# Reading a Minibinder Interface, Round by Round

The target is a cyclic nucleotide-binding domain-containing protein from an Acidobacteriota bacterium.

Target sequence: MDVNHRSRRKLKFKKGEVLIEQGKQLDLVYILASGKVNVTASGRFLAQVGPGQVCGEMAFLESGLASATATAEENVEAYALQWKQLIDLVELFPHLASRFYRSVAINLSRRLREQIARKQSGA

Starting binder, the first baseline: MSPDERDAIRIILEFIAFIKKQREPSTNAETAYKMAMKYAREFKNPEAQERIEDAFDEYEERIA

Computed backbone of the complex, before any changes:
């Protein structure tokens, strides 16, 4: 760890750069500080994420393979966080874990309802 | 204020207090900083961002 003022370093991505590639082993989550990231799976747009949002969290929940590709839509700054670092923090702050998992459950529920609606309208 | 924002503020304050207690280099302090900044940005709270930065500046000076 750098004891000078560099411990807060952000990673930078230019428009078009890939943060996460679908199907690859992933052990980092990215916390967006600025810019926007498009999330796609198998050629389909899933979501756009921005400052204060996270990408890569599904691999954390499901054992390590990225389920979607995350691509910078503009210049992006992000913090990187290892799975172990998040788990270690959760041991100290149980409210973080419950809030995080609640957010995931809500997002999955919304995506499921959207898939049901598309199937009903598209069929 | 929504229940989600209230919970985020409580968590941010807990992270700030934790960071302020650290007397040696701490990976948990660095992670707490990143997660506090996440919540501050999610709810577009620049005052919280400033407080988190100040707490971490003081931490870095203490462990220098």
């Amino acid at each position: 760890m750098d004891v000078n003022h560099r411990s807060r370093r952000k990673l930078k991505f230019k428009k078009g750069e890939v943060l996460i590639e679908q199907g690859k082993q992933l052990d980092l989550v990215y916390i967006l500080a600025s810019g926007k990231v498009n999330v796609t799976a198998s050629g389909r747009f899933l979501a756009q994420v921005g400052p204060g949002q996270v990408c890569g969290e599904m691999a954390f929940l499901e054992s390590g393979l990225a389920s979607a590709t995350a691509t910078a839509e503009e210049n992006v700054e992000a913090y990187a966080l290892q799975w172990k670092q998040l788990i270690d923090l959760v041991e100290l702050f149980p409210h973080l874990a419950s809030r995080f998992y609640r957010s995931v459950a809500i997002n999955l529920s919304r995506r499921l309802r959207e898939q049901i609606a598309r199937k009903q309208s598209g069929a | 204020m929504s229940p989600d924002e209230r919970d985020a503020i409580r968590i941010i304050l807990e992270f700030i207090a934790f960071i302020k207690k650290q007397r040696e280099p701490s990976t948990n302090a660095e992670t707490a900083y990143k997660m506090a900044m996440k919540y501050a940005r999610e709810f577009k709270n620049p005052e919280a961002q400033e407080r988190i930065e100040d707490a971490f500046d003081e931490y870095e000076e203490r462990i220098a």

Every structure and every binding outcome here is a computed prediction, and no experiment stands behind any of them.

## Round 1: F18W and A32V

Problem: On the binder's helix 1, F18 packs against the target's L92 and F93. On helix 2, A32 rests on the target's L89. What happens if F18 becomes tryptophan and A32 becomes valine?

Solution: The pair is predicted to diminish binding greatly, so the baseline stays. The model finds no reliable placement, leaving no new contacts to read. Both changes add bulk, which this greasy patch may not have room for, but the round cannot say which one matters.

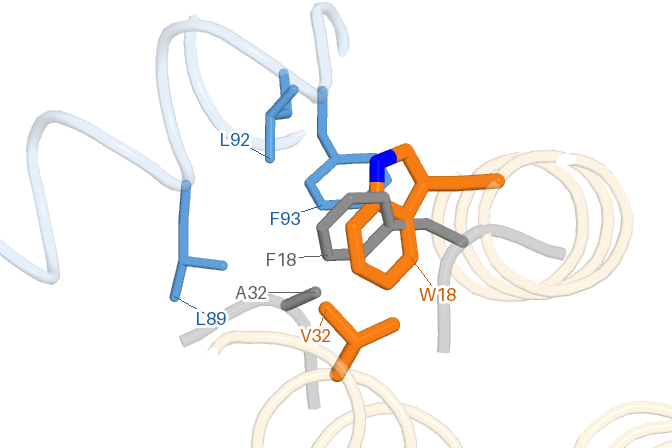
Close-up of F18W and A32V near the target's L89, L92 and F93, with old side chains gray, new ones orange and target residues blue. Each close-up shows one of several predicted models, with close polar atoms joined by dashes; the discussion ignores those that don't recur across predictions.

## Round 2: D7E and M35I

Problem: D7, on helix 1, only grazes the target's R99. M35, on helix 2, sits among the target's L86, L89 and L96. What do D7E and M35I do together?

Solution: They are expected to hurt badly, and the baseline is unchanged. Again no dependable pose emerges. D7E keeps its charge; isoleucine stays greasy but has a different shape from methionine, so it may fill the leucine pocket less well. That remains a guess, since the two changes arrive together.

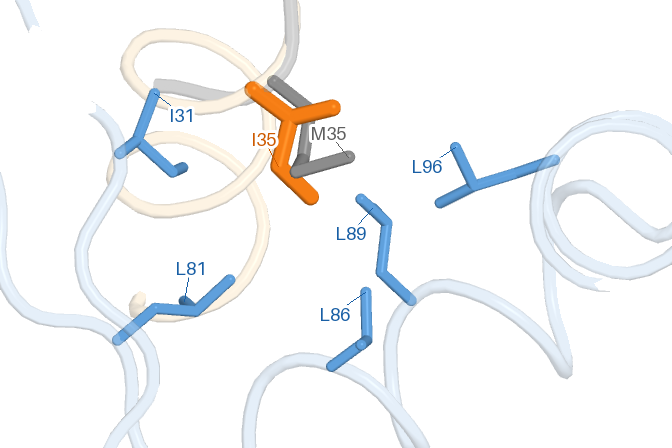
Close-up of M35I, laid onto the earlier design's pose, with the target's L86, L89 and L96.

## Round 3: F18I, E53K and E60A

Problem: F18 covers the target's L92 and F93. On helix 3, E53 and E60 each form a salt bridge with the target's R8. What follows from F18I, E53K and E60A?

Solution: Binding is predicted to drop sharply, and none of the three is kept. The modelled complex is too uncertain to show new contacts. One likely factor is charge: two acids facing an arginine are gone, and one is now a lysine that would repel it. The lost aromatic ring at 18 may also contribute.

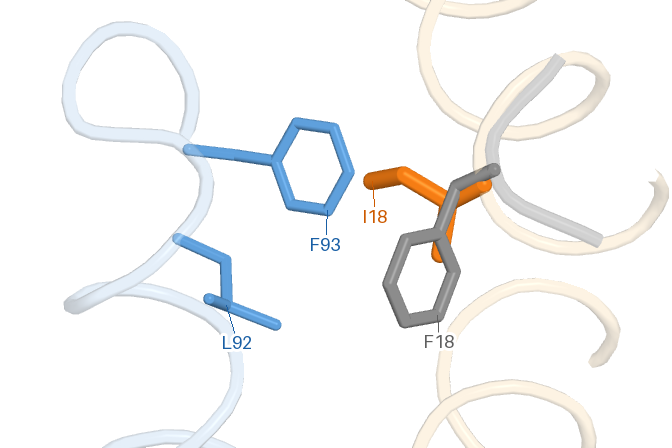
Close-up of F18I, laid onto the earlier design's pose, with the target's L92 and F93.

## Round 4: D4E, Y33E and K38L

Problem: D4, on helix 1, makes a salt bridge with the target's R102, and its backbone hydrogen-bonds to R99. On helix 2, Y33 packs on the target's R8 and Y79 and hydrogen-bonds to Y79, while K38 lies against I31, G52 and V54 and hydrogen-bonds to the backbone of G52. How do D4E, Y33E and K38L fare?

Solution: This set is expected to hurt a great deal, so the baseline holds. No trustworthy pose survives. Leucine cannot make K38's hydrogen bond, and glutamate lacks Y33's ring; either loss could matter, while D4E at least preserves charge.

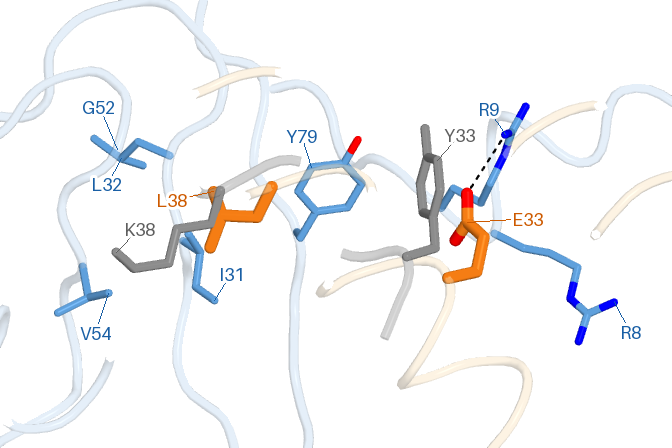
Close-up of K38L and Y33E with the target's R8, I31, G52, V54 and Y79.

## Round 5: F15Y, E30Q and K38S

Problem: F15, on helix 1, packs on the target's L89, F93 and L96. E30, on helix 2, touches S7, and K38 holds the G52 backbone as before. What do F15Y, E30Q and K38S do?

Solution: The trio is predicted to diminish binding, and the baseline remains. Y15 keeps L89 and L96 but loses F93, Q30 still touches S7, and S38 has only faint contacts around I31 and G52. D4 also loses its contacts with R99 and R102. Serine is probably too short to replace the lysine, though the other changes may share the blame.

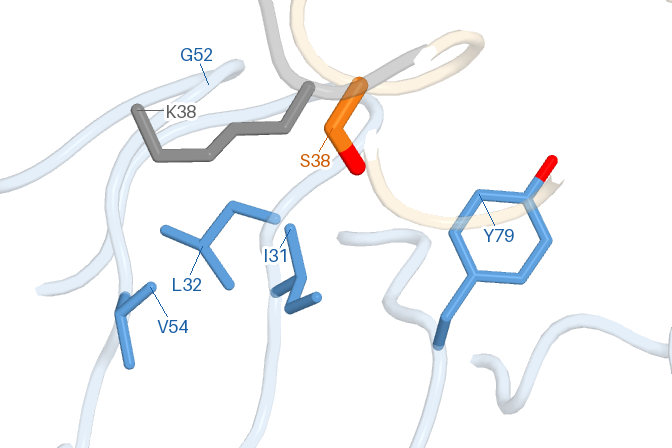
Close-up of K38S with the target's I31, L32, G52, V54 and Y79.

## Round 6: R41L, E42D and D57T

Problem: R41, on helix 2, packs on the target's A33 and P51 and hydrogen-bonds to the backbone of A33, but sits near the like-charged K10. E42 packs on G52, and D57, on helix 3, forms a salt bridge with R8. What do R41L, E42D and D57T bring?

Solution: Together they are predicted to boost binding, and all three enter the new baseline. The binder shifts on the target. L41 rests on A33, D42 stays on G52, and T57 hydrogen-bonds to R9. Elsewhere, E50 gains a salt bridge with R6. Removing a positive charge from beside K10 may help, but this round alone cannot isolate it.

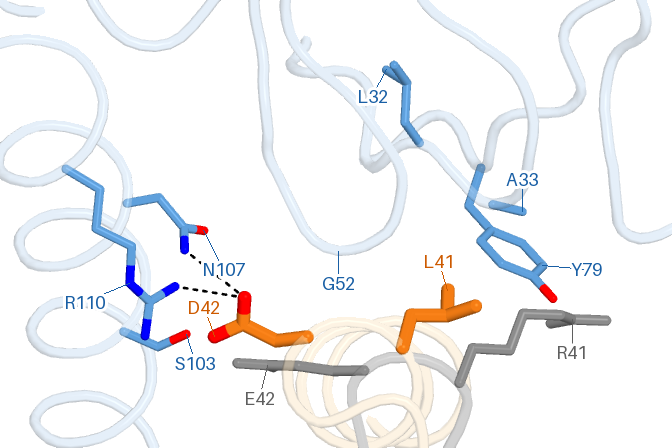
Close-up of R41L and E42D with the target's L32, A33, G52 and Y79.

## Round 7: E14K, E50G and E53V

Problem: In the new baseline, the binder's E14 packs on the target's L96, E50 forms a salt bridge with R6, and E53 packs on R6 and pairs with R9. What if they become lysine, glycine and valine?

Solution: The changes are expected to hurt severely, so the baseline is kept. The model no longer commits to a pose. Two acids that faced target arginines have become uncharged, a plausible reason for the fall.

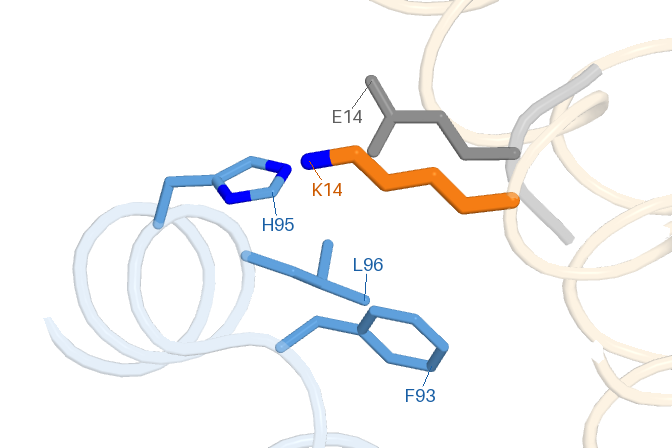
Close-up of E14K with the target's F93, H95 and L96.

## Round 8: K38R and E53K

Problem: K38 packs on the target's I31 and V54 and hydrogen-bonds to the G52 backbone. E53 still packs on R6 and pairs with R9. Does a longer base at 38, with a lysine at 53, serve as well?

Solution: No; binding is predicted to fall steeply, and neither change is adopted. R38 keeps I31 and V54 but trades the G52 bond for one to S103. K53 reaches R8 only through its own backbone, and E50 and D54 lose their salt bridges with R6. A positive charge among target arginines is a likely cause.

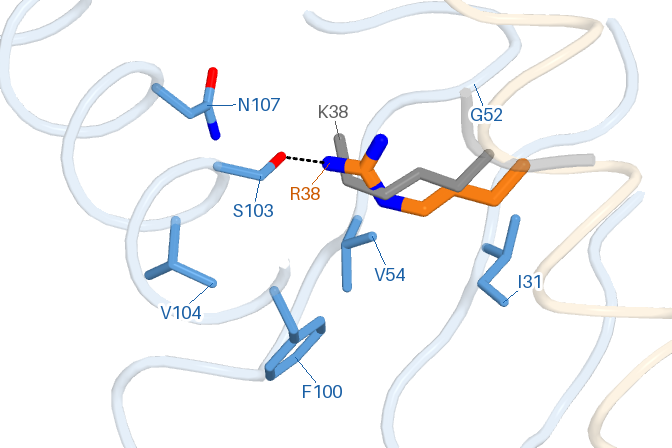
Close-up of K38R with the target's I31, G52, V54 and S103.

## Round 9: D42E and T57D

Problem: D42 packs on the target's G52, and T57 hydrogen-bonds to R9. What happens when they become glutamate and aspartate?

Solution: The pair is predicted to boost binding, and both changes join the baseline. E42 still packs on G52. D57 now touches M1 and forms salt bridges with R6 and R9, which probably suits those positive side chains better than neutral threonine. Both positions are back to their starting residues, so the baseline differs from the start only by R41L.

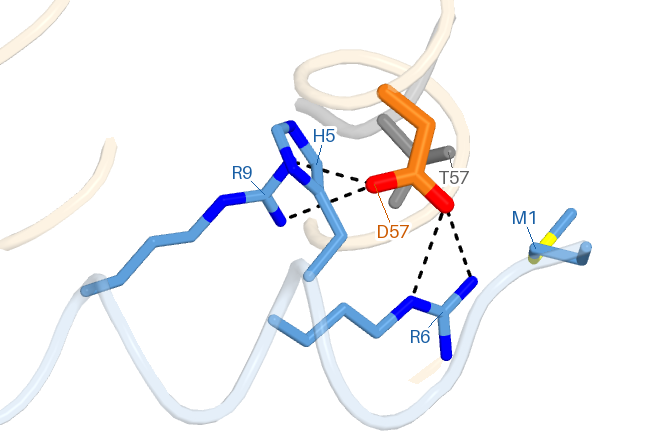
Close-up of T57D with the target's M1, H5, R6 and R9.

## Round 10: T31S and K38H

Problem: T31, on helix 2, packs on the target's L81, Q85 and L89. K38 touches I31 and V54 and hydrogen-bonds to S103 and the G52 backbone. What do T31S and K38H do?

Solution: Binding is predicted to stay about the same, so the baseline is retained. S31 loses L81; H38 keeps I31 and the G52 bond but loses V54 and S103. The contacts do not explain why these losses cost so little.

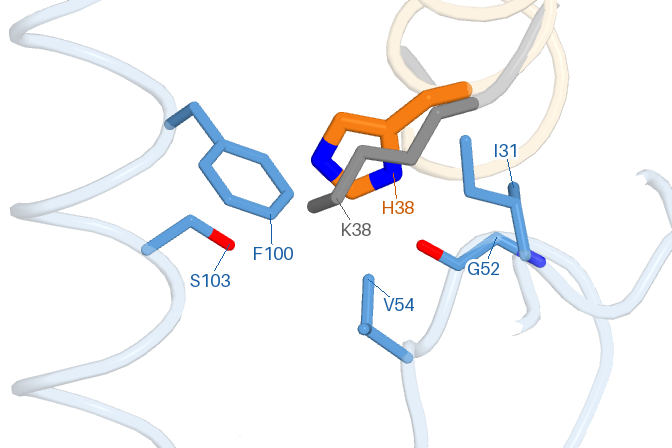
Close-up of K38H with the target's I31, G52, V54 and S103.

## Round 11: Y33V, L41Y and E60D

Problem: Y33 packs on the target's R9 and Y79 and hydrogen-bonds to Y79. L41 rests on A33, and E60 hydrogen-bonds to H5 and pairs with R9. What is the effect of Y33V, L41Y and E60D?

Solution: They are expected to hurt badly, leaving the baseline as it was. No clear pose appears. Valine has neither the ring nor the hydroxyl of Y33, which may be part of the cost, and tyrosine is much bulkier than L41.

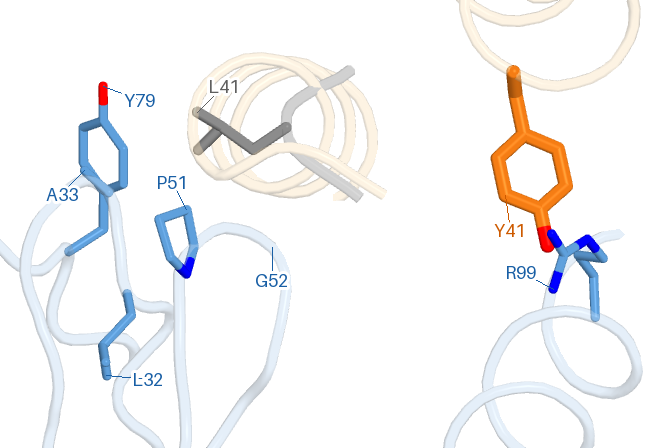
Close-up of L41Y, laid onto the earlier design's pose, with the target's L32, A33, P51 and G52.

## Round 12: D4E, F15L and F56Y

Problem: D4 pairs with the target's R102, F15 packs on L89, F93 and L96, and F56, on helix 3, packs on R9. Can the binder accept D4E, F15L and F56Y?

Solution: Predicted binding barely moves, and the baseline carries on without them. E4 has no lasting contact, L15 keeps only F93, and Y56 stays on R9. A32 picks up L89 while D57 loses M1. Leucine is still greasy, which may soften the loss of the ring.

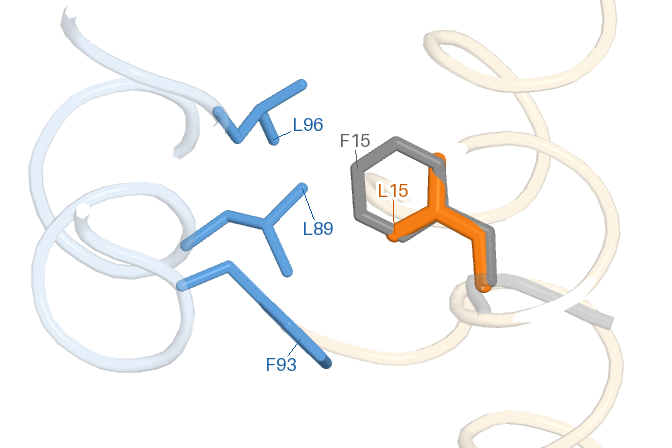
Close-up of F15L with the target's L89, F93 and L96.

## Round 13: E14W, E42R and D57L

Problem: E14 hydrogen-bonds to the target's H95, E42 packs on G52, and D57 touches M1 and pairs with R6 and R9. What do E14W, E42R and D57L do?

Solution: This combination is predicted to diminish binding greatly, so the baseline survives. The pose is too uncertain to interpret. Leucine cannot pair with the arginines as D57 does, a probable but not isolated cause.

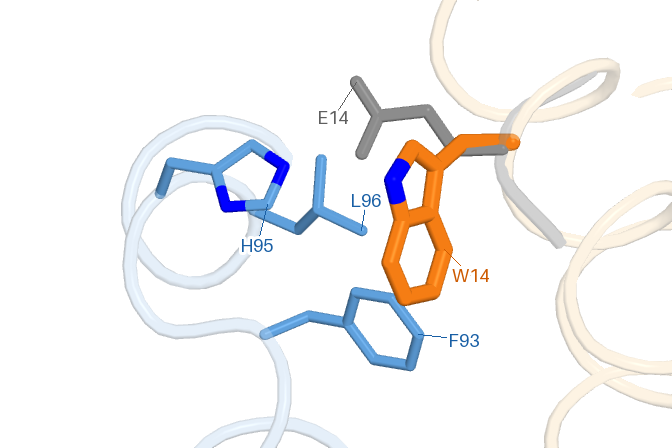
Close-up of E14W, laid onto the earlier design's pose, with the target's F93, H95 and L96.

## Round 14: A32M, Y33L and E53D

Problem: A32 just reaches the target's L89. Y33 packs on R9 and Y79 with a hydrogen bond to Y79, and E53 packs on R6 and pairs with R9. How do A32M, Y33L and E53D perform?

Solution: They are expected to hurt, and the baseline stands. M32 packs on L89 and D53 keeps both of E53's contacts, but L33 holds on to nothing steadily. The missing tyrosine is the likeliest weak point.

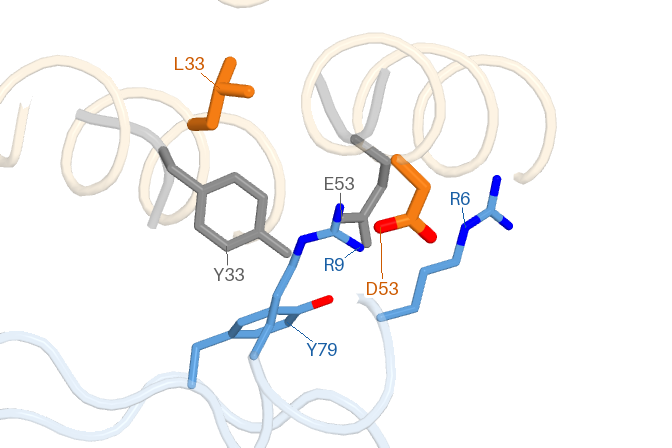
Close-up of E53D and Y33L with the target's R6, R9 and Y79.

## Round 15: L41T, E42G and E53D

Problem: L41 rests on the target's A33, E42 on G52, and E53 on R6 with a salt bridge to R9. What if they become threonine, glycine and aspartate?

Solution: Binding is predicted to fall heavily; nothing is carried forward. No firm pose results. E53D keeps its charge, so suspicion falls on the smaller side chains at 41 and 42, without proof.

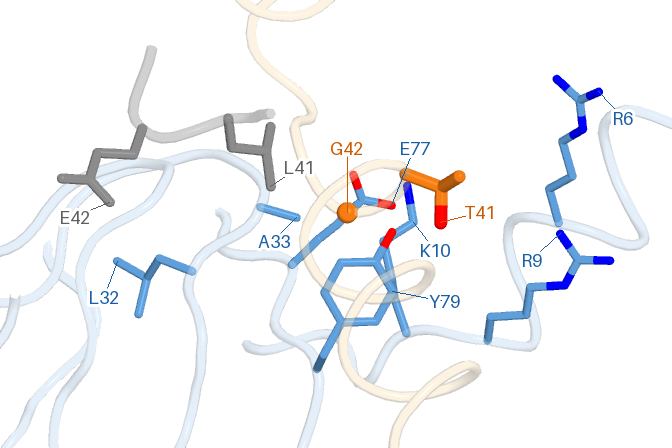
Close-up of L41T and E42G, laid onto the earlier design's pose, with the target's K10, L32 and A33.

## Round 16: L41G, D54N and D57E

Problem: L41 covers the target's A33, D54 pairs with R6, and D57 touches M1 and pairs with R6 and R9. What do L41G, D54N and D57E change?

Solution: The set is expected to hurt badly, and the baseline is untouched. G41 merely skims P51 and G52, N54 hydrogen-bonds to R6, and E57 keeps R6 but loses R9 and M1. Less greasy cover and weaker charge pairing both fit the result.

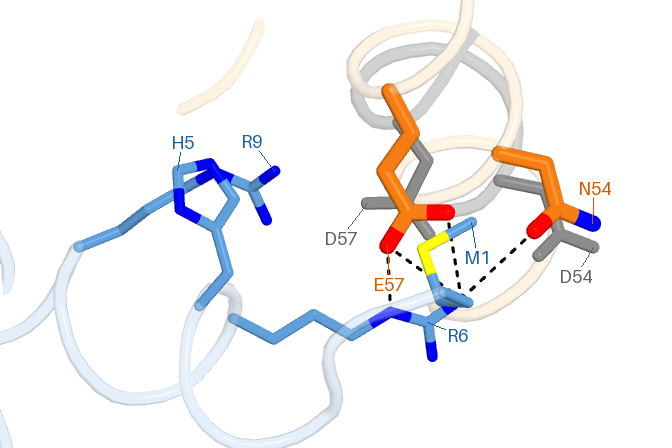
Close-up of D57E and D54N with the target's M1, H5, R6 and R9.

## Round 17: F18M and Y33E

Problem: F18 packs on the target's L92 and F93; Y33 packs on R9 and Y79 and hydrogen-bonds to Y79. Can methionine and glutamate stand in?

Solution: The two are predicted to diminish binding greatly, so the baseline persists. The model offers no convincing pose. Both changes remove an aromatic ring, a reasonable suspect.

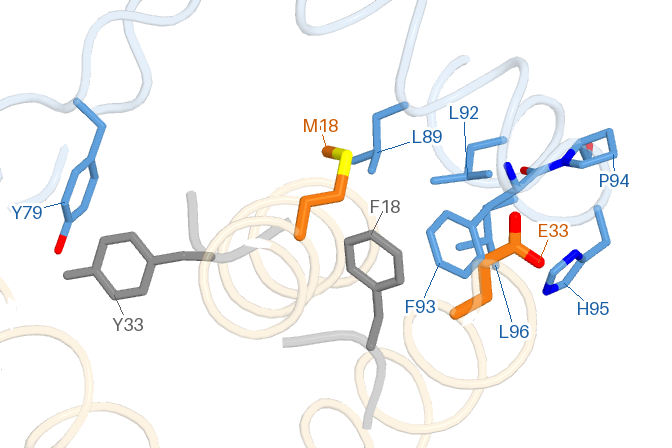
Close-up of F18M and Y33E, laid onto the earlier design's pose, with the target's Y79, L89, L92 and F93.

## Round 18: D4N and Y39F

Problem: D4 pairs with the target's R102, and Y39, on helix 2, packs on R99. What do D4N and Y39F do?

Solution: Predicted binding is essentially level, and the baseline is not replaced. N4 swaps the salt bridge for a hydrogen bond to R102, and F39 still packs on R99. Y39's hydroxyl probably contributes little, since the ring keeps the contact.

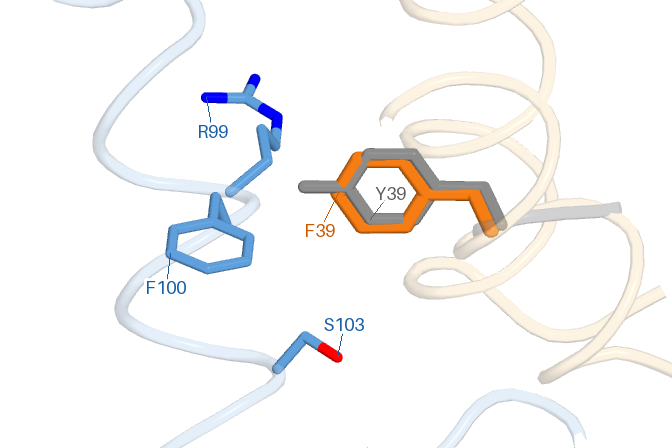
Close-up of Y39F with the target's R99, F100 and S103.

## Round 19: F18M, Y33W and E60W

Problem: F18 packs on the target's L92 and F93, Y33 on R9 and Y79 with its hydrogen bond, and E60 bonds to H5 and pairs with R9. What happens with F18M, Y33W and E60W?

Solution: Binding is expected to suffer severely, and the baseline stays in place. M18 touches L89 and F93, W33 packs on R8 and Y79 without the hydrogen bond, and W60 moves to V3. D4 also loses R102. Giving up E60's charge beside an arginine is one likely cost.

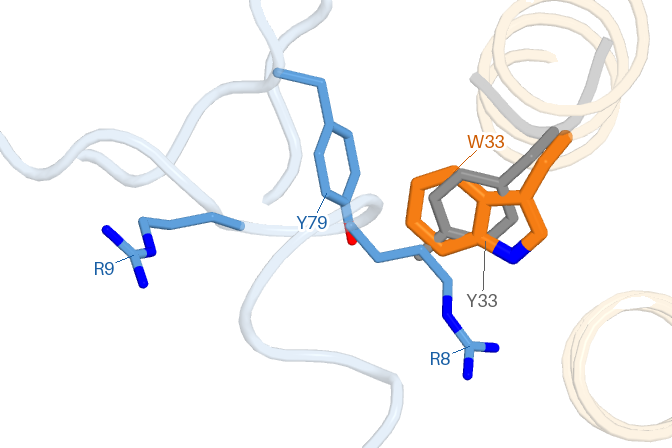
Close-up of Y33W with the target's R8, R9 and Y79.

## The final design

The best design is the baseline set in round 9. It is predicted to bind far better than the start, from which it differs only by R41L.

Final binder sequence: MSPDERDAIRIILEFIAFIKKQREPSTNAETAYKMAMKYALEFKNPEAQERIEDAFDEYEERIA

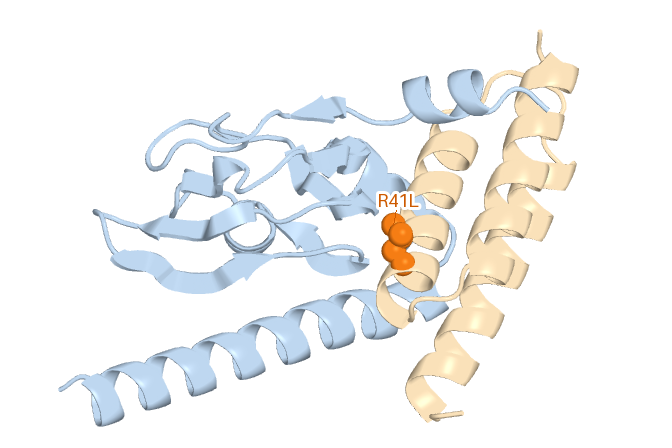
The whole final complex, with the target pale blue, the binder pale orange and the side chain that differs from the start shown as orange spheres.

## What this target wants from a binder

The clearest lesson is at position 41. The predictions favor leucine over arginine there, next to the target's A33 and away from K10's positive charge. Tyrosine, threonine and glycine all appear in rounds that fare far worse, though never alone.

Helix 3 should stay acidic. E50, E53, D54, D57 and E60 face the target's R6 and R9, and both rounds that put lysine at 53 are predicted to be much weaker. Aspartate at 53 can keep the contacts, but its effect is not isolated.

On helix 2, Y33 looks hard to replace: valine, leucine, glutamate and tryptophan all come in losing rounds. It offers a ring and a hydrogen bond to the target's Y79. Position 38 favors a side chain that can reach the G52 backbone; histidine holds level alongside T31S, while leucine, serine and arginine sit in weaker sets.

On helix 1, F18 suits the greasy patch at L92 and F93, and tryptophan, isoleucine and methionine all accompany large losses. The nearby F15 seems more forgiving, as leucine there belongs to a level round. D4 and Y39 also tolerate some close substitutes.

The predictions therefore favor keeping the greasy contacts and the acids, and avoiding positive charge near the target's arginines. Most changes were tested in groups, so these preferences are best treated as hypotheses.